Antibody mutations against a DUF2845 domain-containing protein

Our target is a DUF2845 domain-containing protein from an uncultured Desulfobacter species.

Target sequence: MRSYVNTYAFRCGDGKRNLASEGQHKYQILKDCGPPVSKEIVGVDESRGVYRIVEEWLYIINERGSKQMYLIKFDDKGIAVKIDWLGKQI

Starting antibody Fv, with VH and VL each numbered sequentially: VH: EVKLEESGGGLVQPGGSMKLSCVASGFDFDNFEINWVRQSPEKGLEWVAEIQSEDNEEVTYYAESVKGRFTISSDKSKRSVYLQMNNLRAEDTGIYFCSLLLHDGYYWGQGTLVTVSS VL: QAVVTQESALTTSPGETVTLTCRSSTGTSVRGYIVNWVQEKPDHLFTGLIGGTNIRKPGVPARFSGSLIGDKAALTITGAQTDDEAIYFCALESSTDTVFGGGTKLTVL

The two are predicted to dock like this:
């Protein structure tokens, strides 16, 4: 089982000088970080009452030949409401 | 294990030049984000310069206080990063650290002392 | 230029939980930054603790954790030990530069 760590942001894009961060719209993230490795439309969890998560993007960021995985969860307005580090891709 | 070792510090007169070296080991030196950071009693911990290297492309950034005077560079064959410091001033005095920045934070060397004094 | 503000000093006791905070003084939330935490011990011995706001560096004791609390970043030491007496710096990393805080001197009595 992977351990998820809420990082709120990660470096992405050309030269890793851009930031993907919570609060950004998915179109800004797409512009700054490029396309994710995968996109998934997910079910809505309304039991929490705060955010409706409808979409998740997986990014894999190459760092010294080590690939770090990040998951971005978007609400129904396209806002990144959670960014997690999923650990190293083997 | 990541290891970083700085060298090249010493005493220099104002207006002089000095080149610091950082030899790195314990990681693949093809893609990295390495910084020079200095510490002084007056300013505390101050970021100086950064080099990002990916394959054959390098991007460099500088603090405003050193732009035009300092140049960061690398030599992958020697697993080294350099800081060329020109037109040194008294306020450049401090302990200079080479640090590697990764997703899990900074990896630090032991530092090299630079003293700019008449 | 962003200014990064930390408590200048905090005192705790062995076994207590202590939280150090880090904020940008330009009025922006730290949520637009990547937060890194660094420990300094005598004589200028720097050790990275936390990167990516909450990713603990391998080998760093589990009692160290990072988080965001409101508009501030936080380093929490759960069950402080006397060996944790040190100066703790945060660094706010933006897309173009990094700014270090002034450091918090933690005393453990």
């Amino acid at each position: 089982m992977r351990s998820y760590v809420n990082t709120y942001a990660f470096r992405c894009g050309d030269g890793k000088r851009n930031l993907a961060s919570e609060g950004q719209h998915k179109y800004q993230i797409l512009k700054d970080c490029g396309p994710p490795v995968s996109k998934e439309i997910v079910g809505v969890d309304e039991s929490r009452g705060v955010y409706r998560i409808v979409e998740e993007w997986l990014y894999i960021i190459n760092e010294r030949g080590s690939k770090q995985m990040y998951l971005i969860k978007f609400d129904d307005k396209g806002i990144a409401v959670k960014i997690d580090w999923l650990g190293k891709q083997i | 294990e990541v290891k970083l070792e700085e060298s090249g510090g010493g005493l220099v007169q104002p207006g002089g030049s000095m080149k610091l070296s950082c030899v790195a080991s314990g990681f693949d030196f093809d893609n990295f984000e390495i910084n020079w950071v200095r510490q002084s009693p007056e300013k505390g911990l101050e970021w100086v310069a950064e080099i990002q290297s990916e394959d054959n492309e390098e991007v460099t950034y500088y603090a405003e206080s050193v732009k035009g005077r300092f140049t960061i560079s690398s030599d992958k064959s020697k697993r080294s990063v350099y800081l060329q410091m020109n037109n040194l001033r008294a306020e450049d005095t401090g302990i200079y650290f080479c640090s590697l920045l990764l997703h899990d934070g900074y990896y630090w060397g032991q530092g090299t002392l630079v003293t700019v004094s008449s | 230029q962003a200014v990064v503000t930390q408590e200048s000093a905090l005192t705790t006791s062995p076994g207590e939980t202590v939280t150090l905070t880090c904020r940008s003084s330009t009025g922006t939330s730290v949520r637009g930054y990547i937060v890194n935490w660094v420990q300094e011990k005598p004589d200028h011995l720097f050790t990275g603790l936390i990167g990516g706001t909450n990713i603990r560096k391998p080998g760093v004791p589990a009692r160290f954790s990072g988080s965001l609390i409101g508009d501030k970043a936080a380093l929490t030491i759960t069950g402080a030990q006397t060996d944790d007496e040190a100066i703790y710096f945060c660094a706010l990393e933006s897309s173009t530069d990094t700014v270090f805080g002034g450091g918090t001197k933690l005393t453990v009595l």

Every structure and binding effect here is inferred by computation, and none is an experimental observation.

Step 1. We begin with VL I34W, which leaves the predicted hold on the target far looser than in the reference, our best design so far and for now the starting one. VL Ile34, in CDR-L1, nestles against Ala9, Phe10, Arg11 and Leu19 on the target's strands. With tryptophan there, the antibody has no reliable placement, so we cannot read off new contacts. The likely explanation is that this largely nonpolar patch fits a compact aliphatic side chain and has little room for an indole. We keep isoleucine.

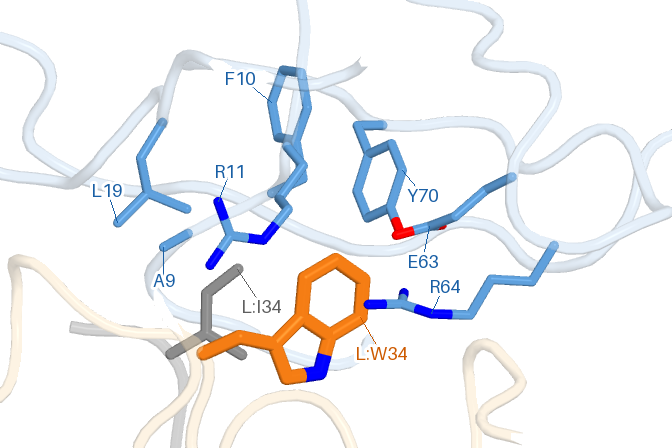
VL I34W beside the target's Ala9, Phe10, Arg11 and Leu19, with the old side chain gray, the new one orange and target residues blue. Each close-up shows one of several predicted models, with close polar atoms joined by dashes; the text follows the consensus of the predictions, so the two can differ.

Step 2. With VH G26E+H103P, affinity for the target will probably fall sharply. VH Gly26, in CDR-H1, only brushes the target's Arg64. VH His103, in CDR-H3, does much more: it hydrogen-bonds to the target's Glu63 through both backbone and side chain, and rests against Gln68 and Trp85. The double mutant finds no dependable binding position. Proline has neither an imidazole nor a backbone NH, which makes it a natural suspect, but the mutations arrive together and we cannot divide the blame. Both are dropped.

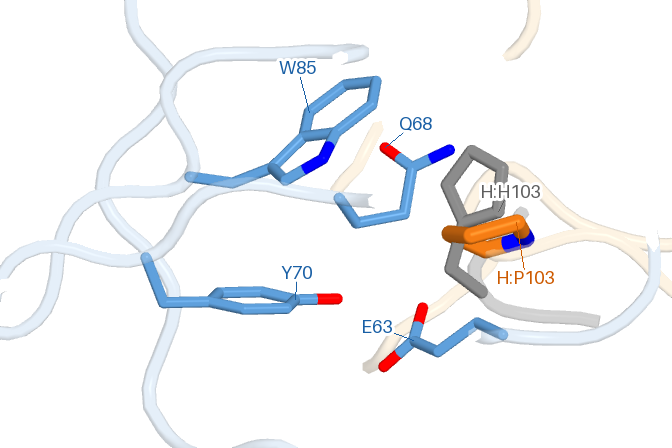
VH H103P with the target's Glu63, Gln68, Tyr70 and Trp85.

Step 3. The variant VH G26Y gives a predicted loss of affinity. The glycine's faint contact with the target's Arg64 hardly explains this, and the variant's placement is too uncertain to help. Glycine can adopt backbone angles that strain other residues, so it may matter for the shape of CDR-H1. That would fit the previous step too, where glutamate takes this position. The reference stands.

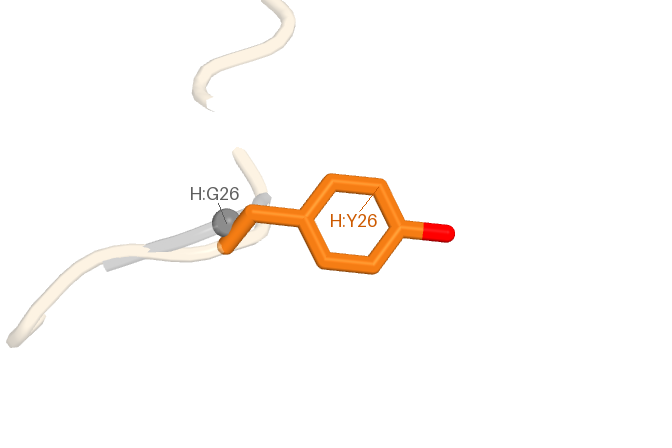
VH G26Y laid onto the earlier design's pose, with no target residue near enough to draw.

Step 4. Due to VL D97W, the modelled interaction is undermined. VL Asp97 lies in CDR-L3 and has no persistent contact with the target, yet with tryptophan the complex no longer settles into a clear arrangement. The contacts offer no explanation. Perhaps the aspartate supports the loop, or its charge suits a target surface that carries Arg11 and Arg17. We keep it.

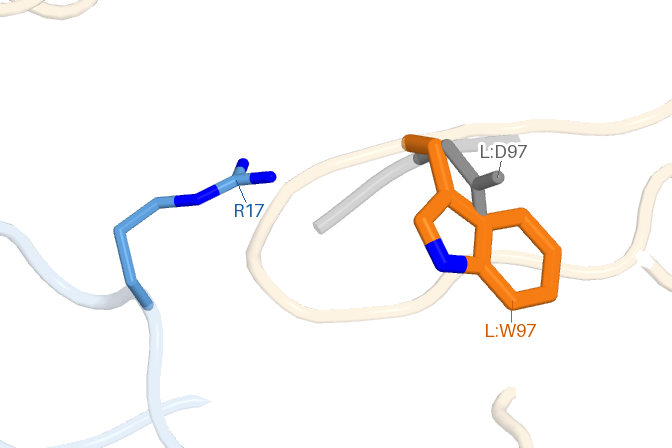
VL D97W laid onto the earlier design's pose, near the target's Arg17.

Step 5. VL I34Y+D97N leaves the antibody with a looser predicted grip than the reference. We have met both positions: VL Ile34 sits on the target's patch around Phe10 and Leu19, while VL Asp97 has no regular partner. Again, no trustworthy complex emerges. Tyrosine may crowd the patch, as we suspect tryptophan does, and asparagine keeps aspartate's shape but removes its charge. Either could be responsible, and neither is carried forward.

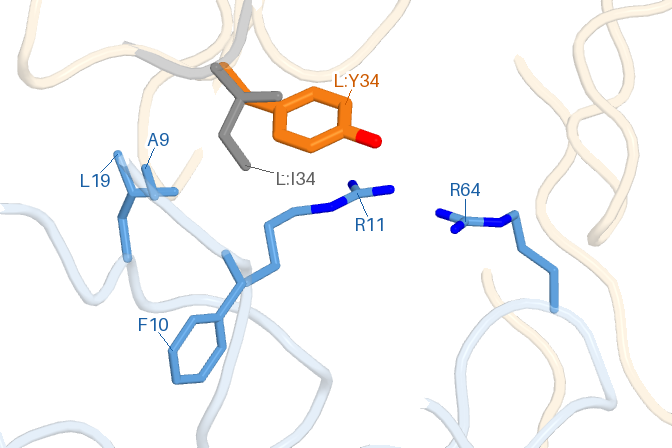
VL I34Y among the target's Ala9, Phe10, Arg11, Leu19 and Arg64.

Step 6. In the event of VL I55L, affinity will probably decrease. VL Ile55, in CDR-L2, leans on Thr7 in a target loop and Trp85 on a target strand. Leucine is just as large and about as hydrophobic, but it branches one carbon farther out, and the variant cannot be placed with confidence. We can infer that shape matters here, and that hydrophobicity alone is not enough. Isoleucine stays.

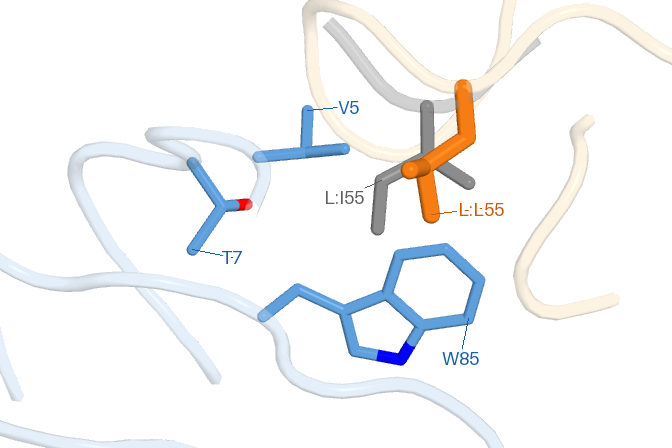
VL I55L next to the target's Val5, Thr7 and Trp85.

Step 7. The variant VH E33S comes out at about the same predicted affinity as the reference. VH Glu33, in CDR-H1, forms a salt bridge with the target's Arg11, whereas the short, neutral serine makes no lasting contact. Meanwhile, VH Glu54 gains a hydrogen bond to the backbone of the target's Gly15. That may compensate, or the bridge may be worth little, since VL Glu93 also pairs with Arg11 in the reference. With nothing gained overall, we keep the glutamate.

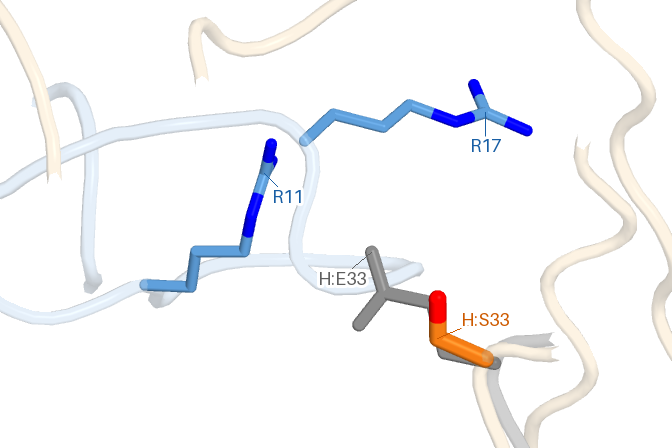
VH E33S with the target's Arg11 and Arg17.

Step 8. With VH L102H, the interaction is expected to weaken. VH Leu102, in CDR-H3, lies against the target's Glu63 and Arg64, and the histidine variant has no well-defined binding position. Those neighbors are charged, but their side chains have hydrocarbon stems that a leucine can cover. A flat, polar ring probably does that job less well. The reference is unchanged.

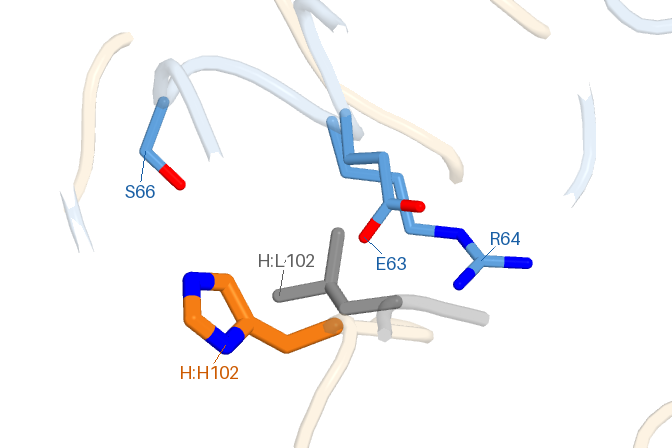
VH L102H beside the target's Glu63, Arg64 and Ser66.

Step 9. VL S95R leaves the predicted hold about as it is. VL Ser95, in CDR-L3, just grazes the target's Arg11 and Arg17. The longer arginine reaches the target's Asn18 and hydrogen-bonds to it, and VH His103 adds a bond to the target's Gln68. Why no benefit? Possibly the price of ordering a flexible, positive side chain near the target's arginines cancels these bonds. We stay with serine.

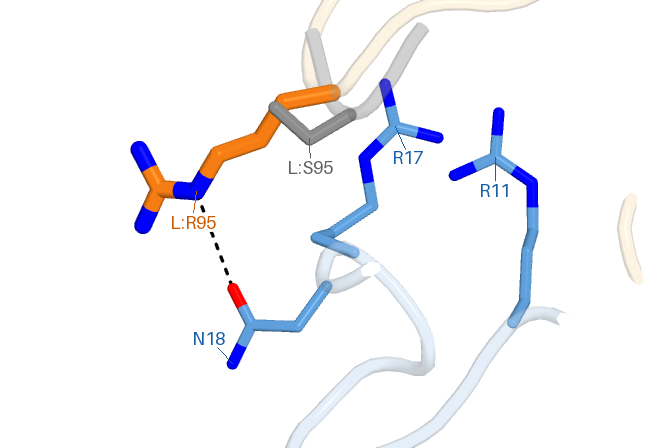
VL S95R with the target's Arg11, Arg17 and Asn18.

Step 10. Given VL T96P, affinity will probably go down. VL Thr96 makes no consistent contact in the reference, and the proline variant yields no convincing complex, so contacts tell us little. Proline restricts the backbone, and it may distort the stretch of CDR-L3 that presents VL Glu93 and VL Ser94 to the target's Arg11. We retain threonine.

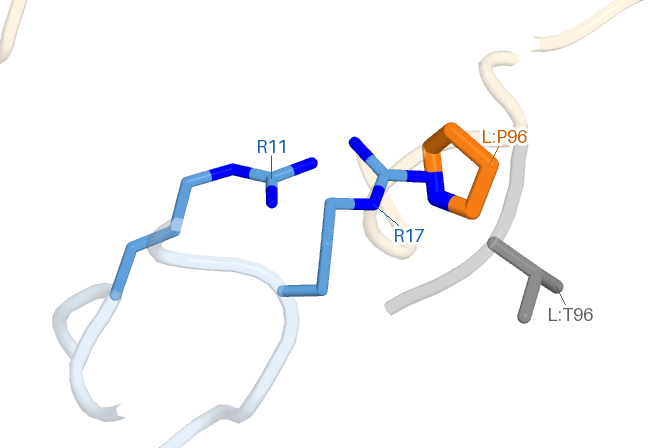
VL T96P laid onto the earlier design's pose, near the target's Arg11 and Arg17.

Step 11. The variant VH L101P brings a predicted gain in affinity. Neither leucine nor proline at this CDR-H3 position keeps contact with the target, and the changes appear elsewhere. The backbone of VL Gly52 gains a hydrogen bond to the target's Thr7, while VL Ile55 loses its contact with that residue. VH Glu54 moves against the target's Asp14, bringing like charges together. This mixed picture does not explain the gain, but proline may steady the loop that carries VH Leu102 and VH His103. This variant becomes the reference.

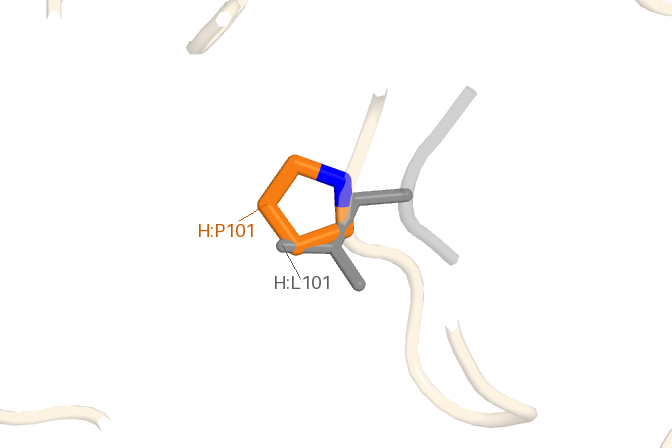
VH L101P, with no target residue close enough to be shown.

Step 12. Due to VH E54Y + VL N54S, the modelled interaction is reinforced. In CDR-H2, VH Glu54 touches the target's Asp14 and Gly15, with its charge uncomfortably near the aspartate. Tyrosine removes that charge and lies against the target's Gly15 and Lys16. In CDR-L2, the smaller serine gives up the asparagine's contact with the target's Val5 but preserves the hydrogen bond to the backbone of Asn6. Relief of repulsion is a plausible reason for the gain, although neither mutation is tested alone. Both join VH L101P in the reference.

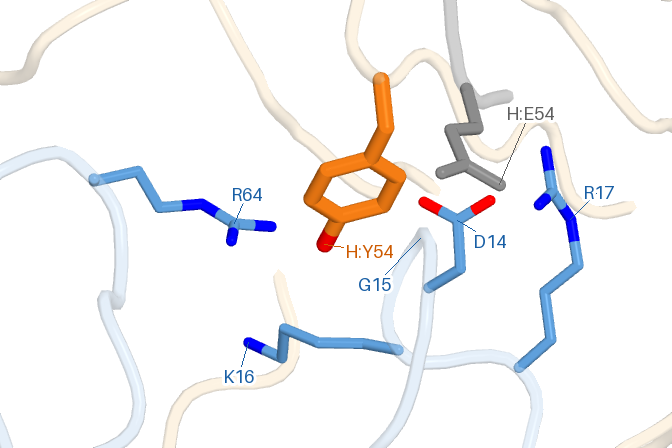
VH E54Y with the target's Asp14, Gly15, Lys16, Arg17 and Arg64.

Step 13. VH L100E loosens the predicted hold relative to this reference. VH Leu100, in CDR-H3, makes only glancing contact with the target's Arg64, while glutamate presses against it and forms a salt bridge. VH Asn31 and VH Glu33 also meet Arg64, and VH Tyr54 hydrogen-bonds to the target's Lys16. From those contacts you would expect an improvement. Perhaps stripping water from the carboxylate costs too much, or the leucine helps support the loop. We keep leucine.

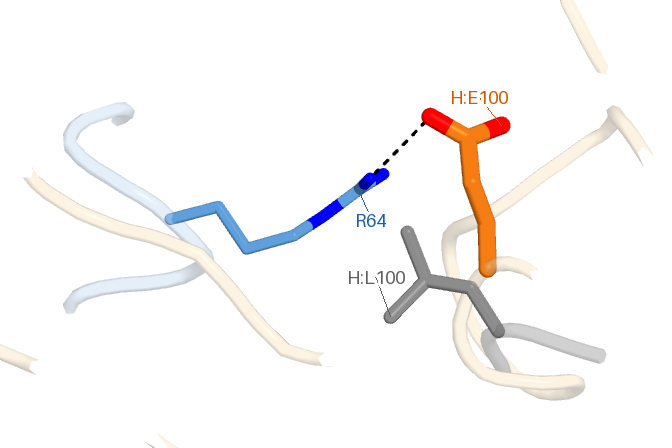
VH L100E and the target's Arg64.

Step 14. In the event of VH D104P, affinity will probably increase. Neither the aspartate nor the proline has a stable target contact, and the visible gain is that VH Asn31 now touches the target's Gly65. The position directly follows VH His103, so proline may help fix CDR-H3 in a useful shape, though losing the negative charge could also contribute. We carry this mutation into the reference.

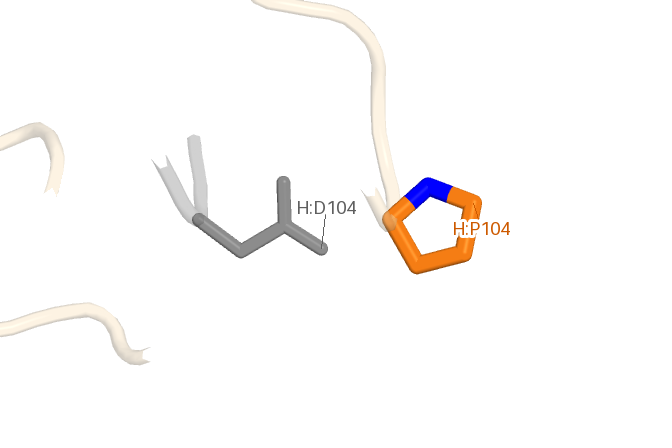
VH D104P with the two binders superimposed and no target residue near enough to draw.

Step 15. The variant VL I55H gives roughly unchanged predicted affinity. Histidine preserves the isoleucine's contacts with the target's Thr7 and Trp85 and adds hydrogen bonds to Thr7 and Arg64. The backbone of VL Gly52 also bonds to Thr7, but VL Lys57 comes near the like-charged Arg64, which may offset the benefit. So this site can accept a polar ring, although leucine fares poorly in the earlier background. We keep isoleucine.

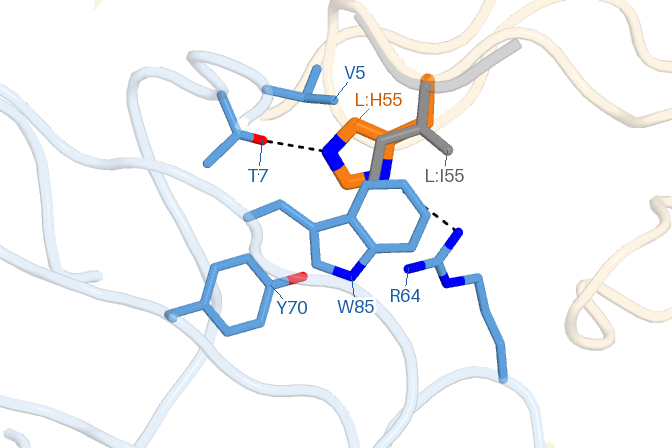
VL I55H with the target's Val5, Thr7, Arg64, Tyr70 and Trp85.

The best design overall is the one from step 14, combining VH E54Y+L101P+D104P with VL N54S. It is predicted to bind far better than the starting antibody, with moderate confidence in the interface.

Final sequences: VH: EVKLEESGGGLVQPGGSMKLSCVASGFDFDNFEINWVRQSPEKGLEWVAEIQSYDNEEVTYYAESVKGRFTISSDKSKRSVYLQMNNLRAEDTGIYFCSLPLHPGYYWGQGTLVTVSS VL: QAVVTQESALTTSPGETVTLTCRSSTGTSVRGYIVNWVQEKPDHLFTGLIGGTSIRKPGVPARFSGSLIGDKAALTITGAQTDDEAIYFCALESSTDTVFGGGTKLTVL

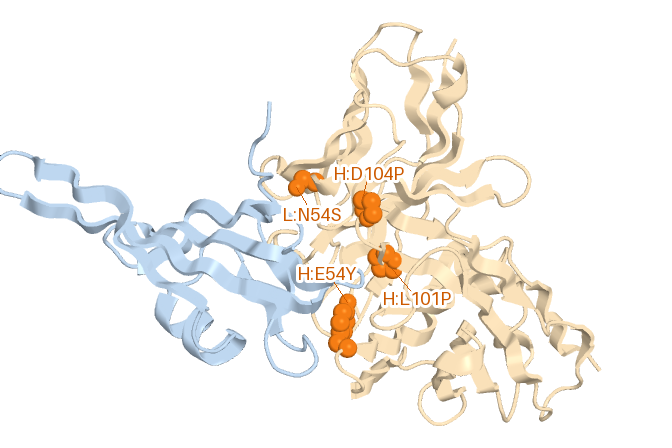
The whole final complex, with the target pale blue, the binder pale orange and side chains that differ from the start as orange spheres.

Some partners shift along the way, so individual pairings deserve caution. In the final model, VH Glu50 pairs with the target's Arg11 in place of Arg17, and VH Glu33 pairs with Lys16. VH Tyr54 now lies by the target's Asn62 and hydrogen-bonds to the backbone from Glu63 to Gly65, while VH His103 bonds backbone to backbone with Arg64 and rests on Trp85 and Lys88.

So what does this target want? The predictions favor a compact aliphatic residue at VL 34 for the target's patch of Ala9, Phe10, Arg11 and Leu19, and isoleucine or histidine at VL 55 against its Thr7 and Trp85. They favor keeping leucine at VH 102 and, less certainly, histidine at VH 103. Acidic partners for the target's Arg11, at VL 93 and VH 50, are present in the best model, while the one at VH 33 appears dispensable. Tyrosine at VH 54 and serine at VL 54 are favored as a pair, and prolines at VH 101 and VH 104 seem to help without touching the target.

The same predictions argue against large aromatics at VL 34, leucine at VL 55, proline at VL 96, glutamate at VH 100, and replacing VH Gly26 or VL Asp97. Above all, they favor a close fit and, by inference, well-shaped loops over simply adding hydrogen bonds or salt bridges.